# Nanobody substitutions on the helical face of a DUF982 protein

The binder covered a largely helical surface of a DUF982 domain-containing protein from Mesorhizobium sp. Root552, where nonpolar side chains lay among acidic and amide groups. All structures and binding effects described here came from computational prediction, and none was measured in a laboratory.

Target sequence: MGVPFVAAEVIMKLFSTSIWVKDVEFGVRPLGSLEEAQLFLDEWPQDRRGPFYYLAAQAIGIAQREQIRPDEARDALVAFLENEGILAEATIVL

Starting nanobody (VHH, 113 residues): QVQLQESGGGLVQAGGSLRLSCAASGNTSLVKVTGWYRQAPGKEREFVAAITRVGVTEYADSVKGRFTISRDNAKNTVYLQMNSLKPEDTAVYYCASLGRQYWGQGTQVTVSS

Modelled complex:
């Protein structure tokens, strides 16, 4: 509970709220952490990597190095997902 | 709602410099990522550069090394410093915020050879 709990939060580097991504196989898929965001970006097709992809990838990397907060990188990731038309917004879900 | 106002366009000789400004007003907390785009006559609008509130940036390959995007949070203003301008940089330049797709009205940049 104590010190390992704090270490786990640092390793996971969580967003304050999950991002919901539209997915053809599962309907929606959550991204709740820098690690999950990185895995999602790693899977993204190389021939579809435009400027917002690279903005998001940079921001996620900078946040993993603890130079910005996870939620500050989340902004760039949301921009990428919205540009690709796959963001499930809170207004849509609610 | 957010209003974006571009300024700083004009006529410049090739090799010259210009600085564009994009001032945001209204509910500026909604402006998380700001981008510059440009459209030349008869061409599609193309991405130029983007910046987050904390200064993470990305550039189109065609302008990398020549253009610098920056921001002044106190003034809610984003800048595009354009150096080593070429005739192919001639276009109407627009700033836009992400999400609601708020756009400015555009500013003309003309680079003569």
């Amino acid at each position: 509970m104590g010190v390992p709990f704090v270490a786990a939060e640092v390793i996971m580097k969580l967003f304050s709220t999950s991002i919901w991504v539209k997915d053809v196989e599962f309907g929606v898929r959550p991204l709740g952490s820098l690690e999950e965001a990185q895995l999602f970006l790693d899977e993204w097709p190389q021939d579809r990597r435009g400027p917002f992809y690279y903005l998001a990838a940079q921001a996620i990397g900078i946040a993993q190095r603890e130079q910005i907060r996870p939620d500050e990188a989340r902004d760039a990731l949301v921009a990428f997902l919205e540009n690709e038309g796959i963001l499930a917004e809170a207004t849509i879900v609610l | 709602q957010v209003q974006l106002q571009e300024s700083g366009g004009g006529l410049v000789q090739a090799g010259g410099s210009l600085r564009l400004s994009c001032a945001a007003s209204g509910n500026t907390s909604l402006v998380k990522v700001t981008g510059w785009y440009r459209q030349a006559p008869g061409k599609e609008r193309e991405f130029v550069a983007a910046i987050t509130r904390v200064g993470v940036t990305e550039y189109a390959d065609s302008v990398k090394g020549r253009f610098t995007i920056s921001r002044d949070n106190a003034k809610n203003t984003v800048y595009l410093q354009m150096n080593s301008l070429k005739p192919e940089d001639t276009a109407v330049y627009y700033c836009a915020s992400l999400g609601r797709q708020y756009w400015g009205q555009g500013t003309q940049v003309t680079v003569s050879s």

Numbering ran sequentially along each chain, without an antibody scheme. Initially, the binder's CDR2 residues Thr52, Val54, Val56, Thr57 and Glu58 spanned target residues from Pro51 to Glu72. Lys32 and Val33 in CDR1 and Leu98 in CDR3 covered the target's Asp75, Val78 and Ala79, while framework Phe47 met target Pro51.

Each variant added paired substitutions to the incumbent, the best binder so far, and was compared with it. Substitutions were carried forward only where stated.

## The helical face beneath the CDR loops

V33L with L98F gave much lower predicted affinity than the starting design. Binder Val33 had rested against target Asp75 and Ala79, and Leu98 against Val78 and Ala79, but the variant could not be placed reliably. Both substitutions added bulk over the same stretch of helix, which may have lacked room for it.

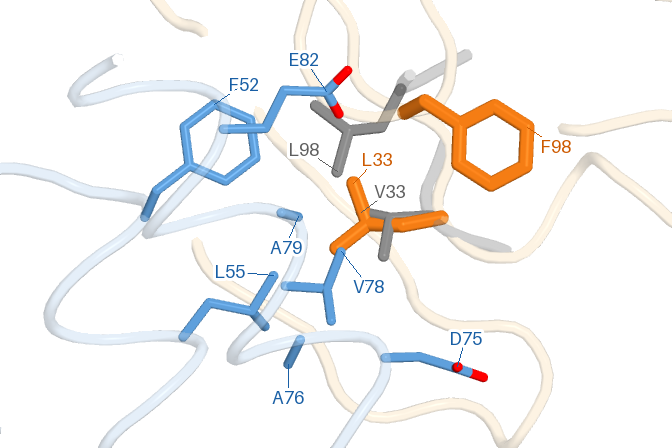
V33L and L98F near target Asp75, Val78 and Ala79, with old side chains in gray, new ones in orange and target residues in blue. Dashes in these pictures mark polar contacts in a single prediction; the text follows the consensus of the predictions, so the two can differ.

K32R with V56I raised predicted affinity, and this variant became the incumbent. Binder Arg32 lay against target Asp75 as lysine had, and Ile56 kept valine's contacts with target Gln58, Ala59 and Ile62. Isoleucine's extra carbon may have filled that mostly nonpolar patch better, although the gain could not be assigned to either substitution.

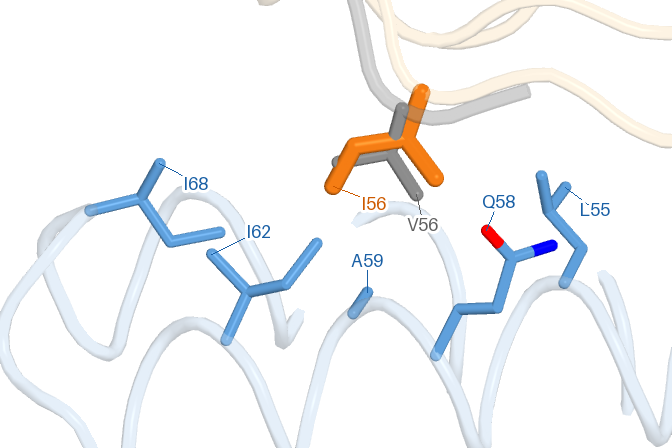
V56I beside target Gln58, Ala59 and Ile62.

Predicted affinity fell sharply with T52F and R100Q. Binder Thr52 had contacted target Leu55, whereas phenylalanine also reached Ala59, Ile62, Ile68 and Glu72. However, the pose shifted, separating binder Val33 from target Asp75, Phe47 from target Phe52, and Val54 from target Ile68. Binder Gln100 also lacked arginine's faint contact with target Glu82 and Asn83. The ring probably gained its contacts at the expense of the surrounding fit.

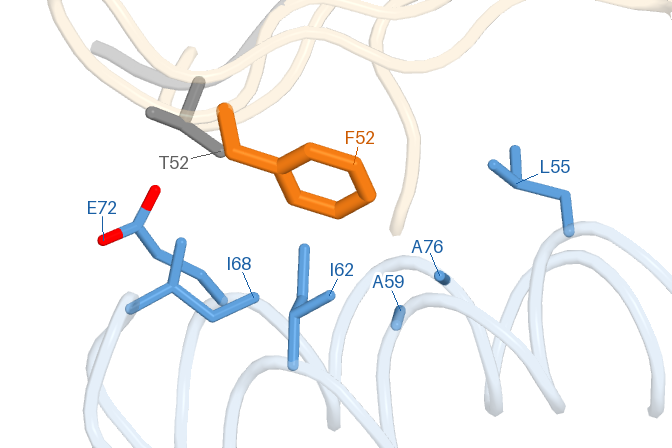
T52F near target Leu55, Ala59, Ile62, Ile68 and Glu72, with the two models superimposed.

The variant carrying V54H and E58R had much lower predicted affinity. Binder His54 retained target Glu72 but lost Ile68. Arg58 stayed against target Tyr54 and Leu55, yet lost glutamate's contact with Pro51 and its hydrogen bond to Gln58. Binder Ile56 also left target Ile62. New contacts, including a salt bridge from binder Arg53 to target Asp75, apparently did not offset the disturbed CDR2 fit.

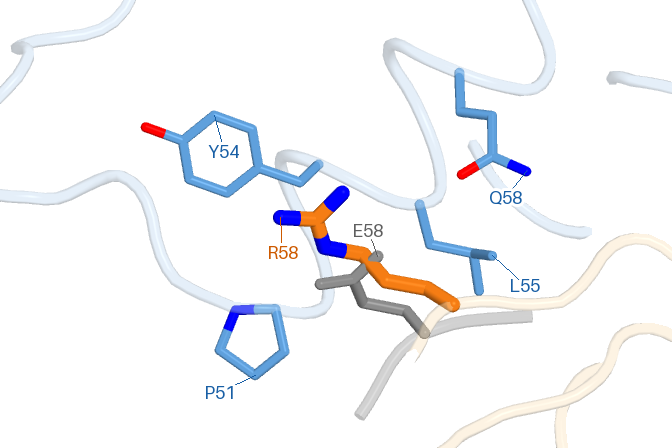
E58R among target Pro51, Tyr54, Leu55 and Gln58.

T52N and R100K together lowered predicted affinity substantially. No dependable pose remained to show what replaced binder Thr52 against target Leu55, or Arg100 near target Glu82 and Asn83. Lysine conserved the charge at a marginal position, making the loss of threonine's compact, methyl-bearing side chain the more plausible, though unproven, cause.

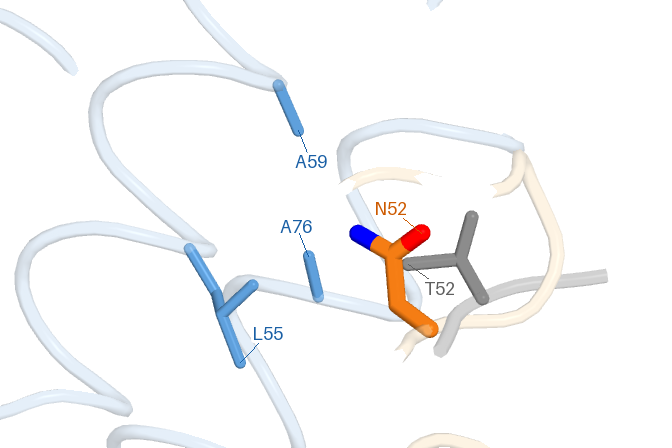
T52N near target Leu55, Ala59 and Ala76.

## Target Asp75 and the patch around Ile62

Combining R32I with A50K produced a large drop in predicted affinity. Binder Arg32 had contacted target Asp75, while Ala50 only grazed target Phe52 and Leu55. The variant's placement was uncertain, but a long, charged lysine would be difficult to accommodate beside those hydrophobic residues. The contribution of Ile32 was unresolved.

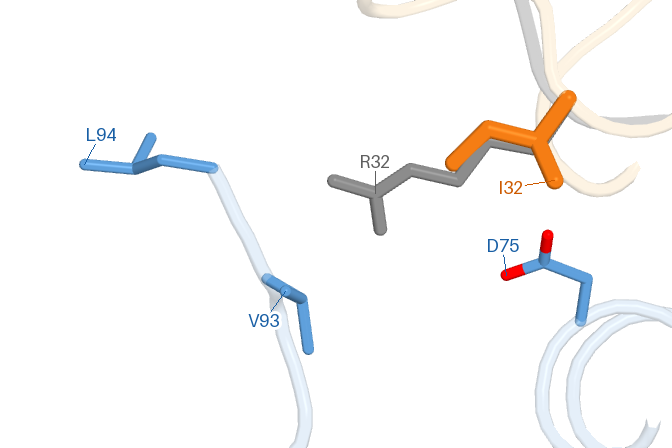
R32I near target Asp75, Val93 and Leu94, with the variant overlaid on the earlier pose.

For R32F with V54K, predicted affinity was far lower. The incumbent's Arg32 had met target Asp75, and its Val54 had met Ile68 and Glu72, but the variant had no well-defined arrangement. Although lysine could in principle pair with the glutamate, it may have been a poor substitute for a short nonpolar group beside the isoleucine.

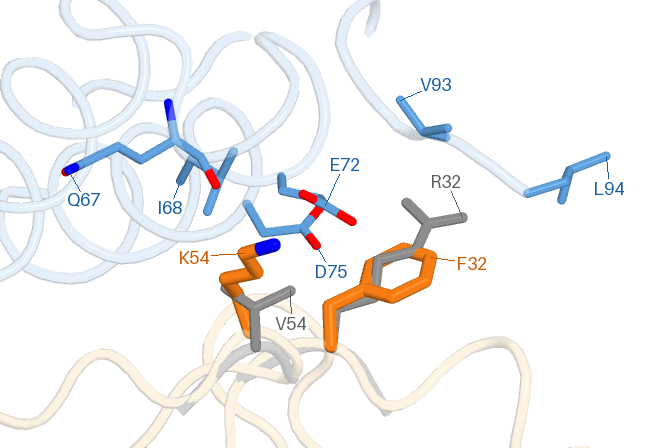
R32F and V54K near target Ile68, Glu72 and Asp75, with the variant overlaid on the earlier pose.

I56D and G99S reduced predicted affinity markedly. Binder Ile56 had covered target Gln58, Ala59 and Ile62, whereas Gly99 merely brushed target Glu82. The new contacts could not be established. Aspartate would have brought a charge into a largely nonpolar patch, a likely penalty, and serine may have restricted the CDR3 backbone.

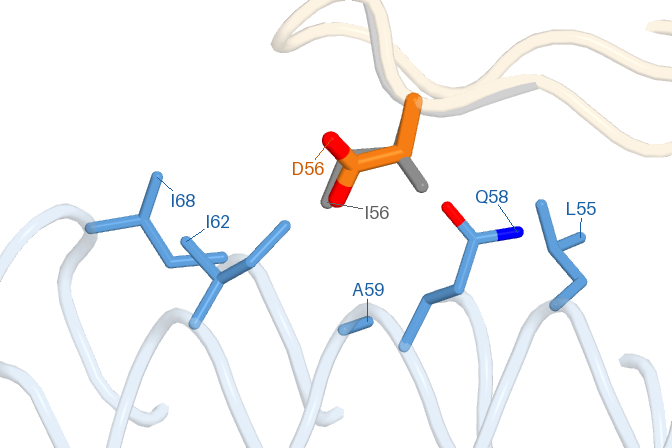
I56D near target Gln58, Ala59 and Ile62, with the variant overlaid on the earlier pose.

Much lower predicted affinity also followed I56A with L98F. Alanine removed most of the side chain that had covered target Gln58, Ala59 and Ile62, while phenylalanine enlarged one that now only skimmed target Ala79. No reliable pose emerged. Because L98F had appeared in an earlier large loss, the shortened residue 56 could not be blamed alone.

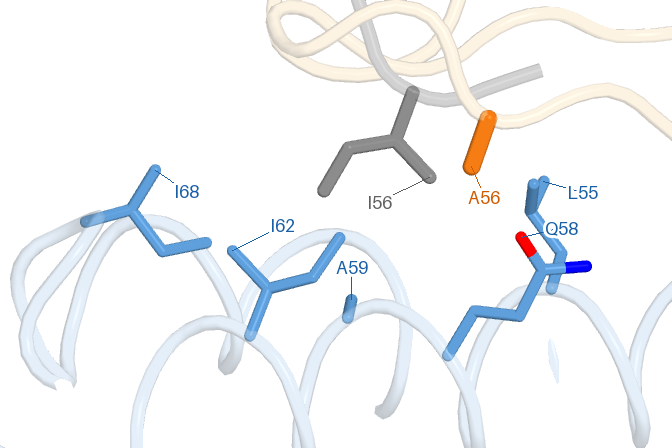
I56A beside target Gln58, Ala59 and Ile62.

## CDR2 and the acidic edge

With V54Q and G99S, predicted affinity was lower. Binder Gln54 kept target Glu72 and hydrogen-bonded to Asp75, but gave up Ile68, while Ser99 stayed marginal at target Glu82. Binder Arg53 gained a salt bridge to target Asp75, Val33 reached target Leu55, and Thr52 reached target Ala76, but Phe47 lost target Phe52. As with histidine at position 54, the new interactions apparently did not repay the lost nonpolar contacts.

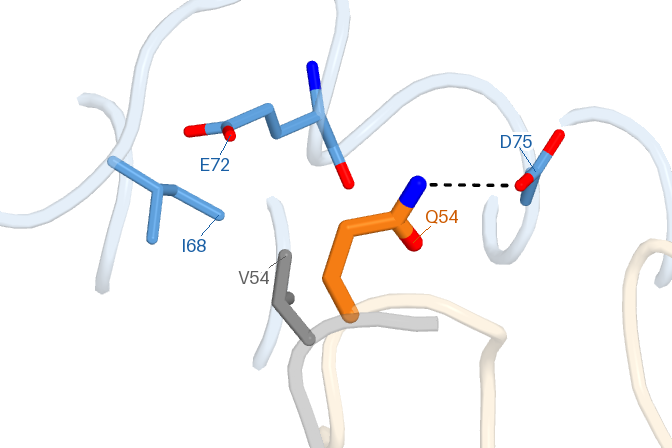
V54Q beside target Ile68, Glu72 and Asp75.

R32P with I56F left predicted affinity far below the incumbent's. The former contacts, binder Arg32 with target Asp75 and Ile56 with target Gln58, Ala59 and Ile62, had no trustworthy counterpart in the variant. Proline could have distorted CDR1, or the aromatic ring could have been too large for a patch that accommodated valine and isoleucine.

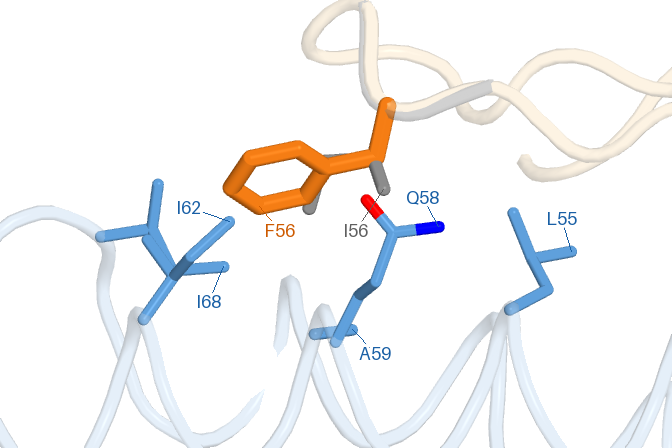
I56F near target Gln58, Ala59 and Ile62, with the variant overlaid on the earlier pose.

Predicted affinity was essentially unchanged by R32V and T57Y, and the incumbent was retained. Binder Val32 still contacted target Asp75, suggesting that a positive charge was dispensable there. Tyr57 preserved threonine's hydrogen bond to target Gln58. That bond came from the binder's backbone, which probably explained the tolerance for such a different side chain.

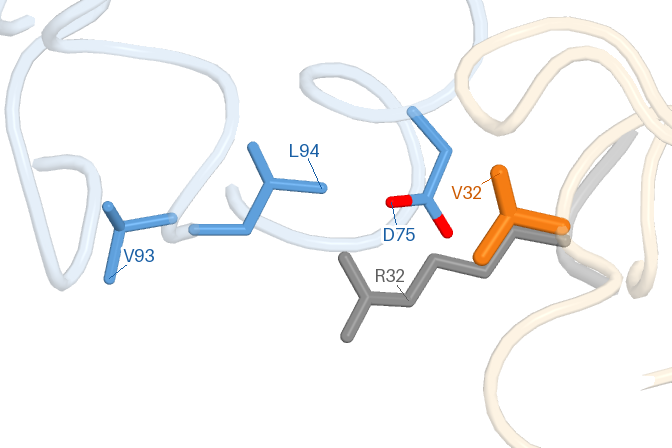
R32V near target Asp75, Val93 and Leu94.

Introducing R32W and T52W caused a steep decline in predicted affinity. Tryptophans replaced the binder side chains that had met target Asp75 and Leu55, respectively, and the complex could not be modelled with confidence. Crowding at position 52 would be consistent with the earlier phenylalanine variant, although either ring might have interfered.

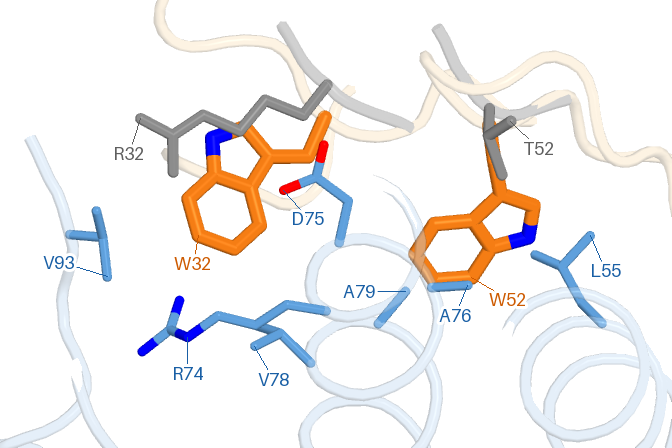
T52W and R32W near target Leu55, Asp75 and Ala79, with the variant overlaid on the earlier pose.

T52I paired with V54I yielded much lower predicted affinity. Binder Ile52 kept target Leu55 and added Ala76, and Ile54 retained valine's contacts with target Ile68 and Glu72. The hydrogen bond between binder Glu58 and target Gln58 disappeared. These modest differences did not fully explain so large a loss, but CDR2 may have been sensitive even to small changes in shape.

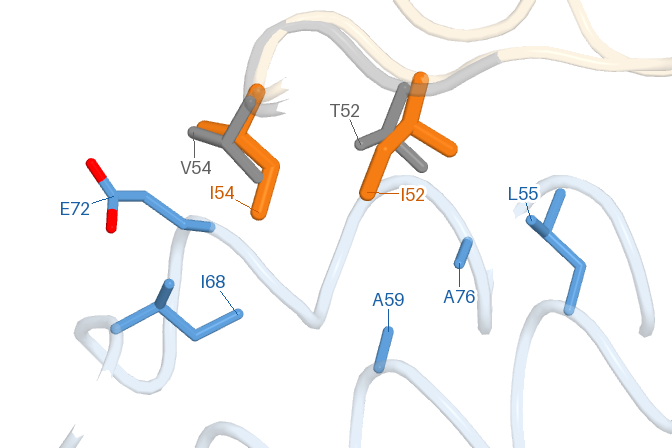
T52I and V54I among target Leu55, Ile68, Glu72 and Ala76.

## CDR3 and the surface around target Phe52

R32N with L98P gave higher predicted affinity, and both were carried forward. Binder Asn32 maintained the contact with target Asp75, while Pro98 exchanged leucine's slight contact with target Ala79 for one with Glu82. Binder Val33 lost target Asp75, and Glu58 lost target Tyr54, so the contacts offered no clear explanation. Proline may have stiffened CDR3 in a suitable shape, and asparagine offered a short hydrogen-bond donor beside the aspartate.

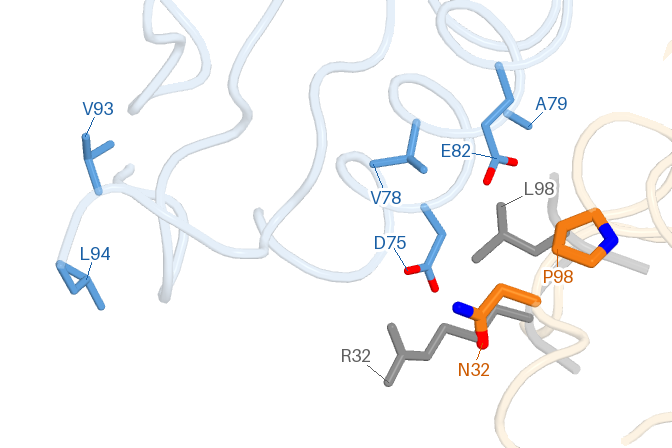
R32N and L98P near target Asp75, Ala79 and Glu82.

Against this incumbent, V33W with A50V showed a large decrease in predicted affinity. Binder Trp33 kept target Ala79 and added a hydrogen bond to Glu82, while Val50 kept target Phe52 and added Leu55. Other contacts formed too, including binder Thr52 with target Ala76, but framework Tyr37 lost target Phe52. The added bulk may have disturbed how the framework sat around that ring.

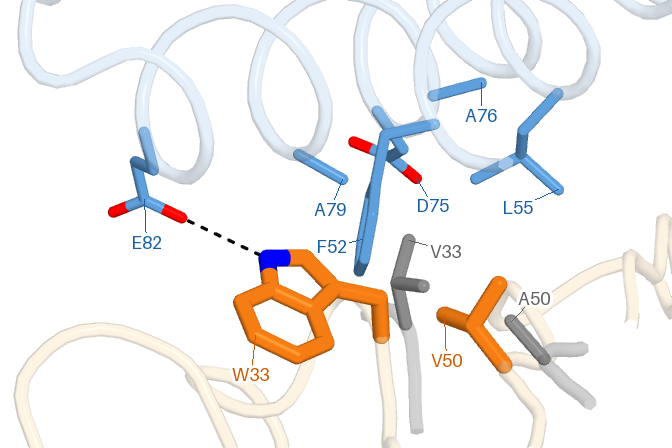
V33W and A50V near target Phe52, Leu55, Ala79 and Glu82.

Predicted affinity rose with R100F and Q101K, making this variant the incumbent. Binder Arg100 had by then formed a hydrogen bond to target Asn83, but Phe100 made no persistent target contact, and neither did glutamine or lysine at position 101. Direct contacts therefore did not account for the gain, which may have reflected CDR3 conformation.

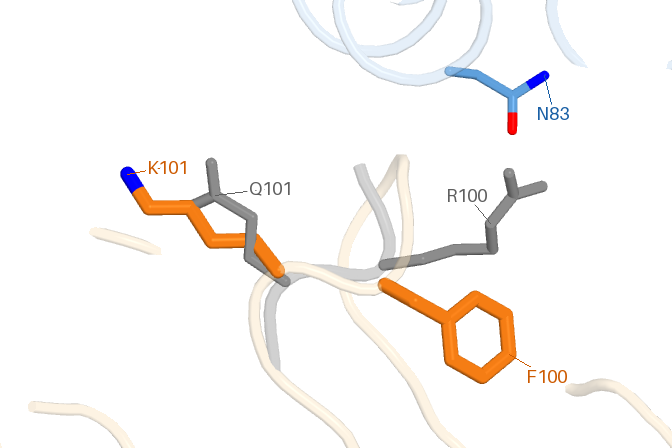
R100F and Q101K near target Asn83.

A50P with T52D resulted in much lower predicted affinity. The binder adopted a different pose, in which Pro50 met target Trp20 in place of alanine's partner, target Phe52. Binder Asp52 lost threonine's contact with target Leu55 and found no stable replacement. A charge beside that leucine, or proline's constraint on the backbone, could have disfavored the original arrangement.

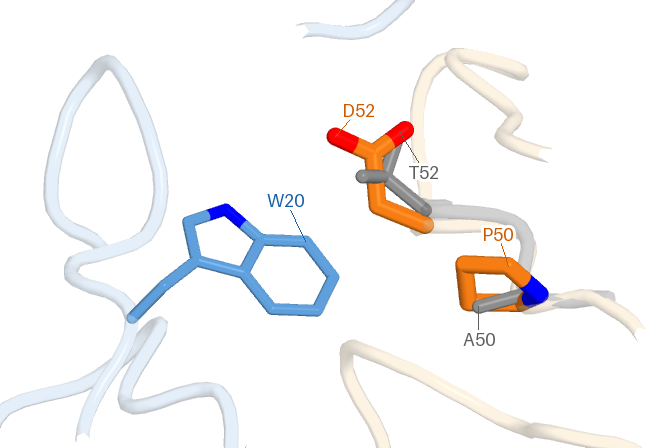
A50P and T52D with target Trp20, with the two models superimposed.

## The assembled interface

The best design carried K32N, V56I, L98P, R100F and Q101K. Its predicted affinity was much higher than that of the starting nanobody, and its interface was modelled confidently.

Final sequence: QVQLQESGGGLVQAGGSLRLSCAASGNTSLVNVTGWYRQAPGKEREFVAAITRVGITEYADSVKGRFTISRDNAKNTVYLQMNSLKPEDTAVYYCASPGFKYWGQGTQVTVSS

In this model, binder Asn32 hydrogen-bonded to target Asp75, and Pro98 lay against target Phe52, Ala79 and Glu82. Binder Val54 contacted only target Glu72, and Glu58 rested on target Pro51 and Leu55 without its original hydrogen bond.

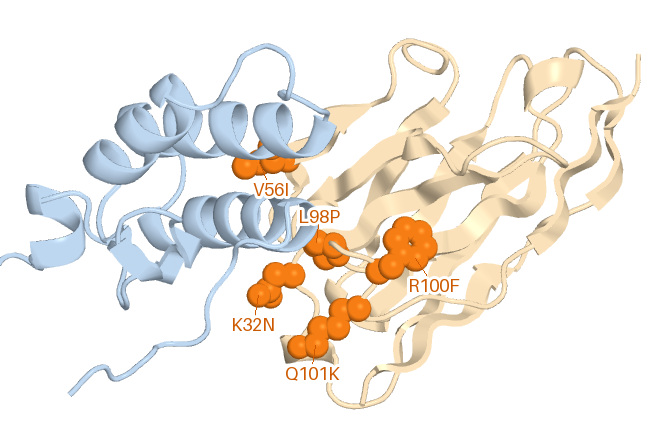
The final complex, with the target in pale blue, the binder in pale orange and side chains that differ from the start as orange spheres.

Overall, the predictions favored compact side chains fitted closely to the target's helices, although paired substitutions left individual effects uncertain. The target's Gln58, Ala59 and Ile62 suited a branched aliphatic residue at binder position 56, with isoleucine in the best design. Target Leu55 was best matched by binder Thr52, and target Glu72 by Val54, since every variant altering either had lower predicted affinity. Binder Tyr37, Phe47, Ala50 and Pro98 surrounded target Phe52 with aromatic and small nonpolar groups, while Val33 covered target Ala79 and Glu58 covered target Pro51 and Leu55.

There was more latitude at binder position 32, where a neutral amide served opposite target Asp75, and at position 57, which acted through its backbone. Phe100 and Lys101 were favored as a pair without steady target contact. The predictions argued against extra bulk at binder positions 33, 50, 52 and 54, aromatic rings at 56 and 98, charges at 50, 52, 54 and 56, and arginine at 58. New hydrogen bonds or salt bridges did not compensate when the surrounding nonpolar fit was disturbed.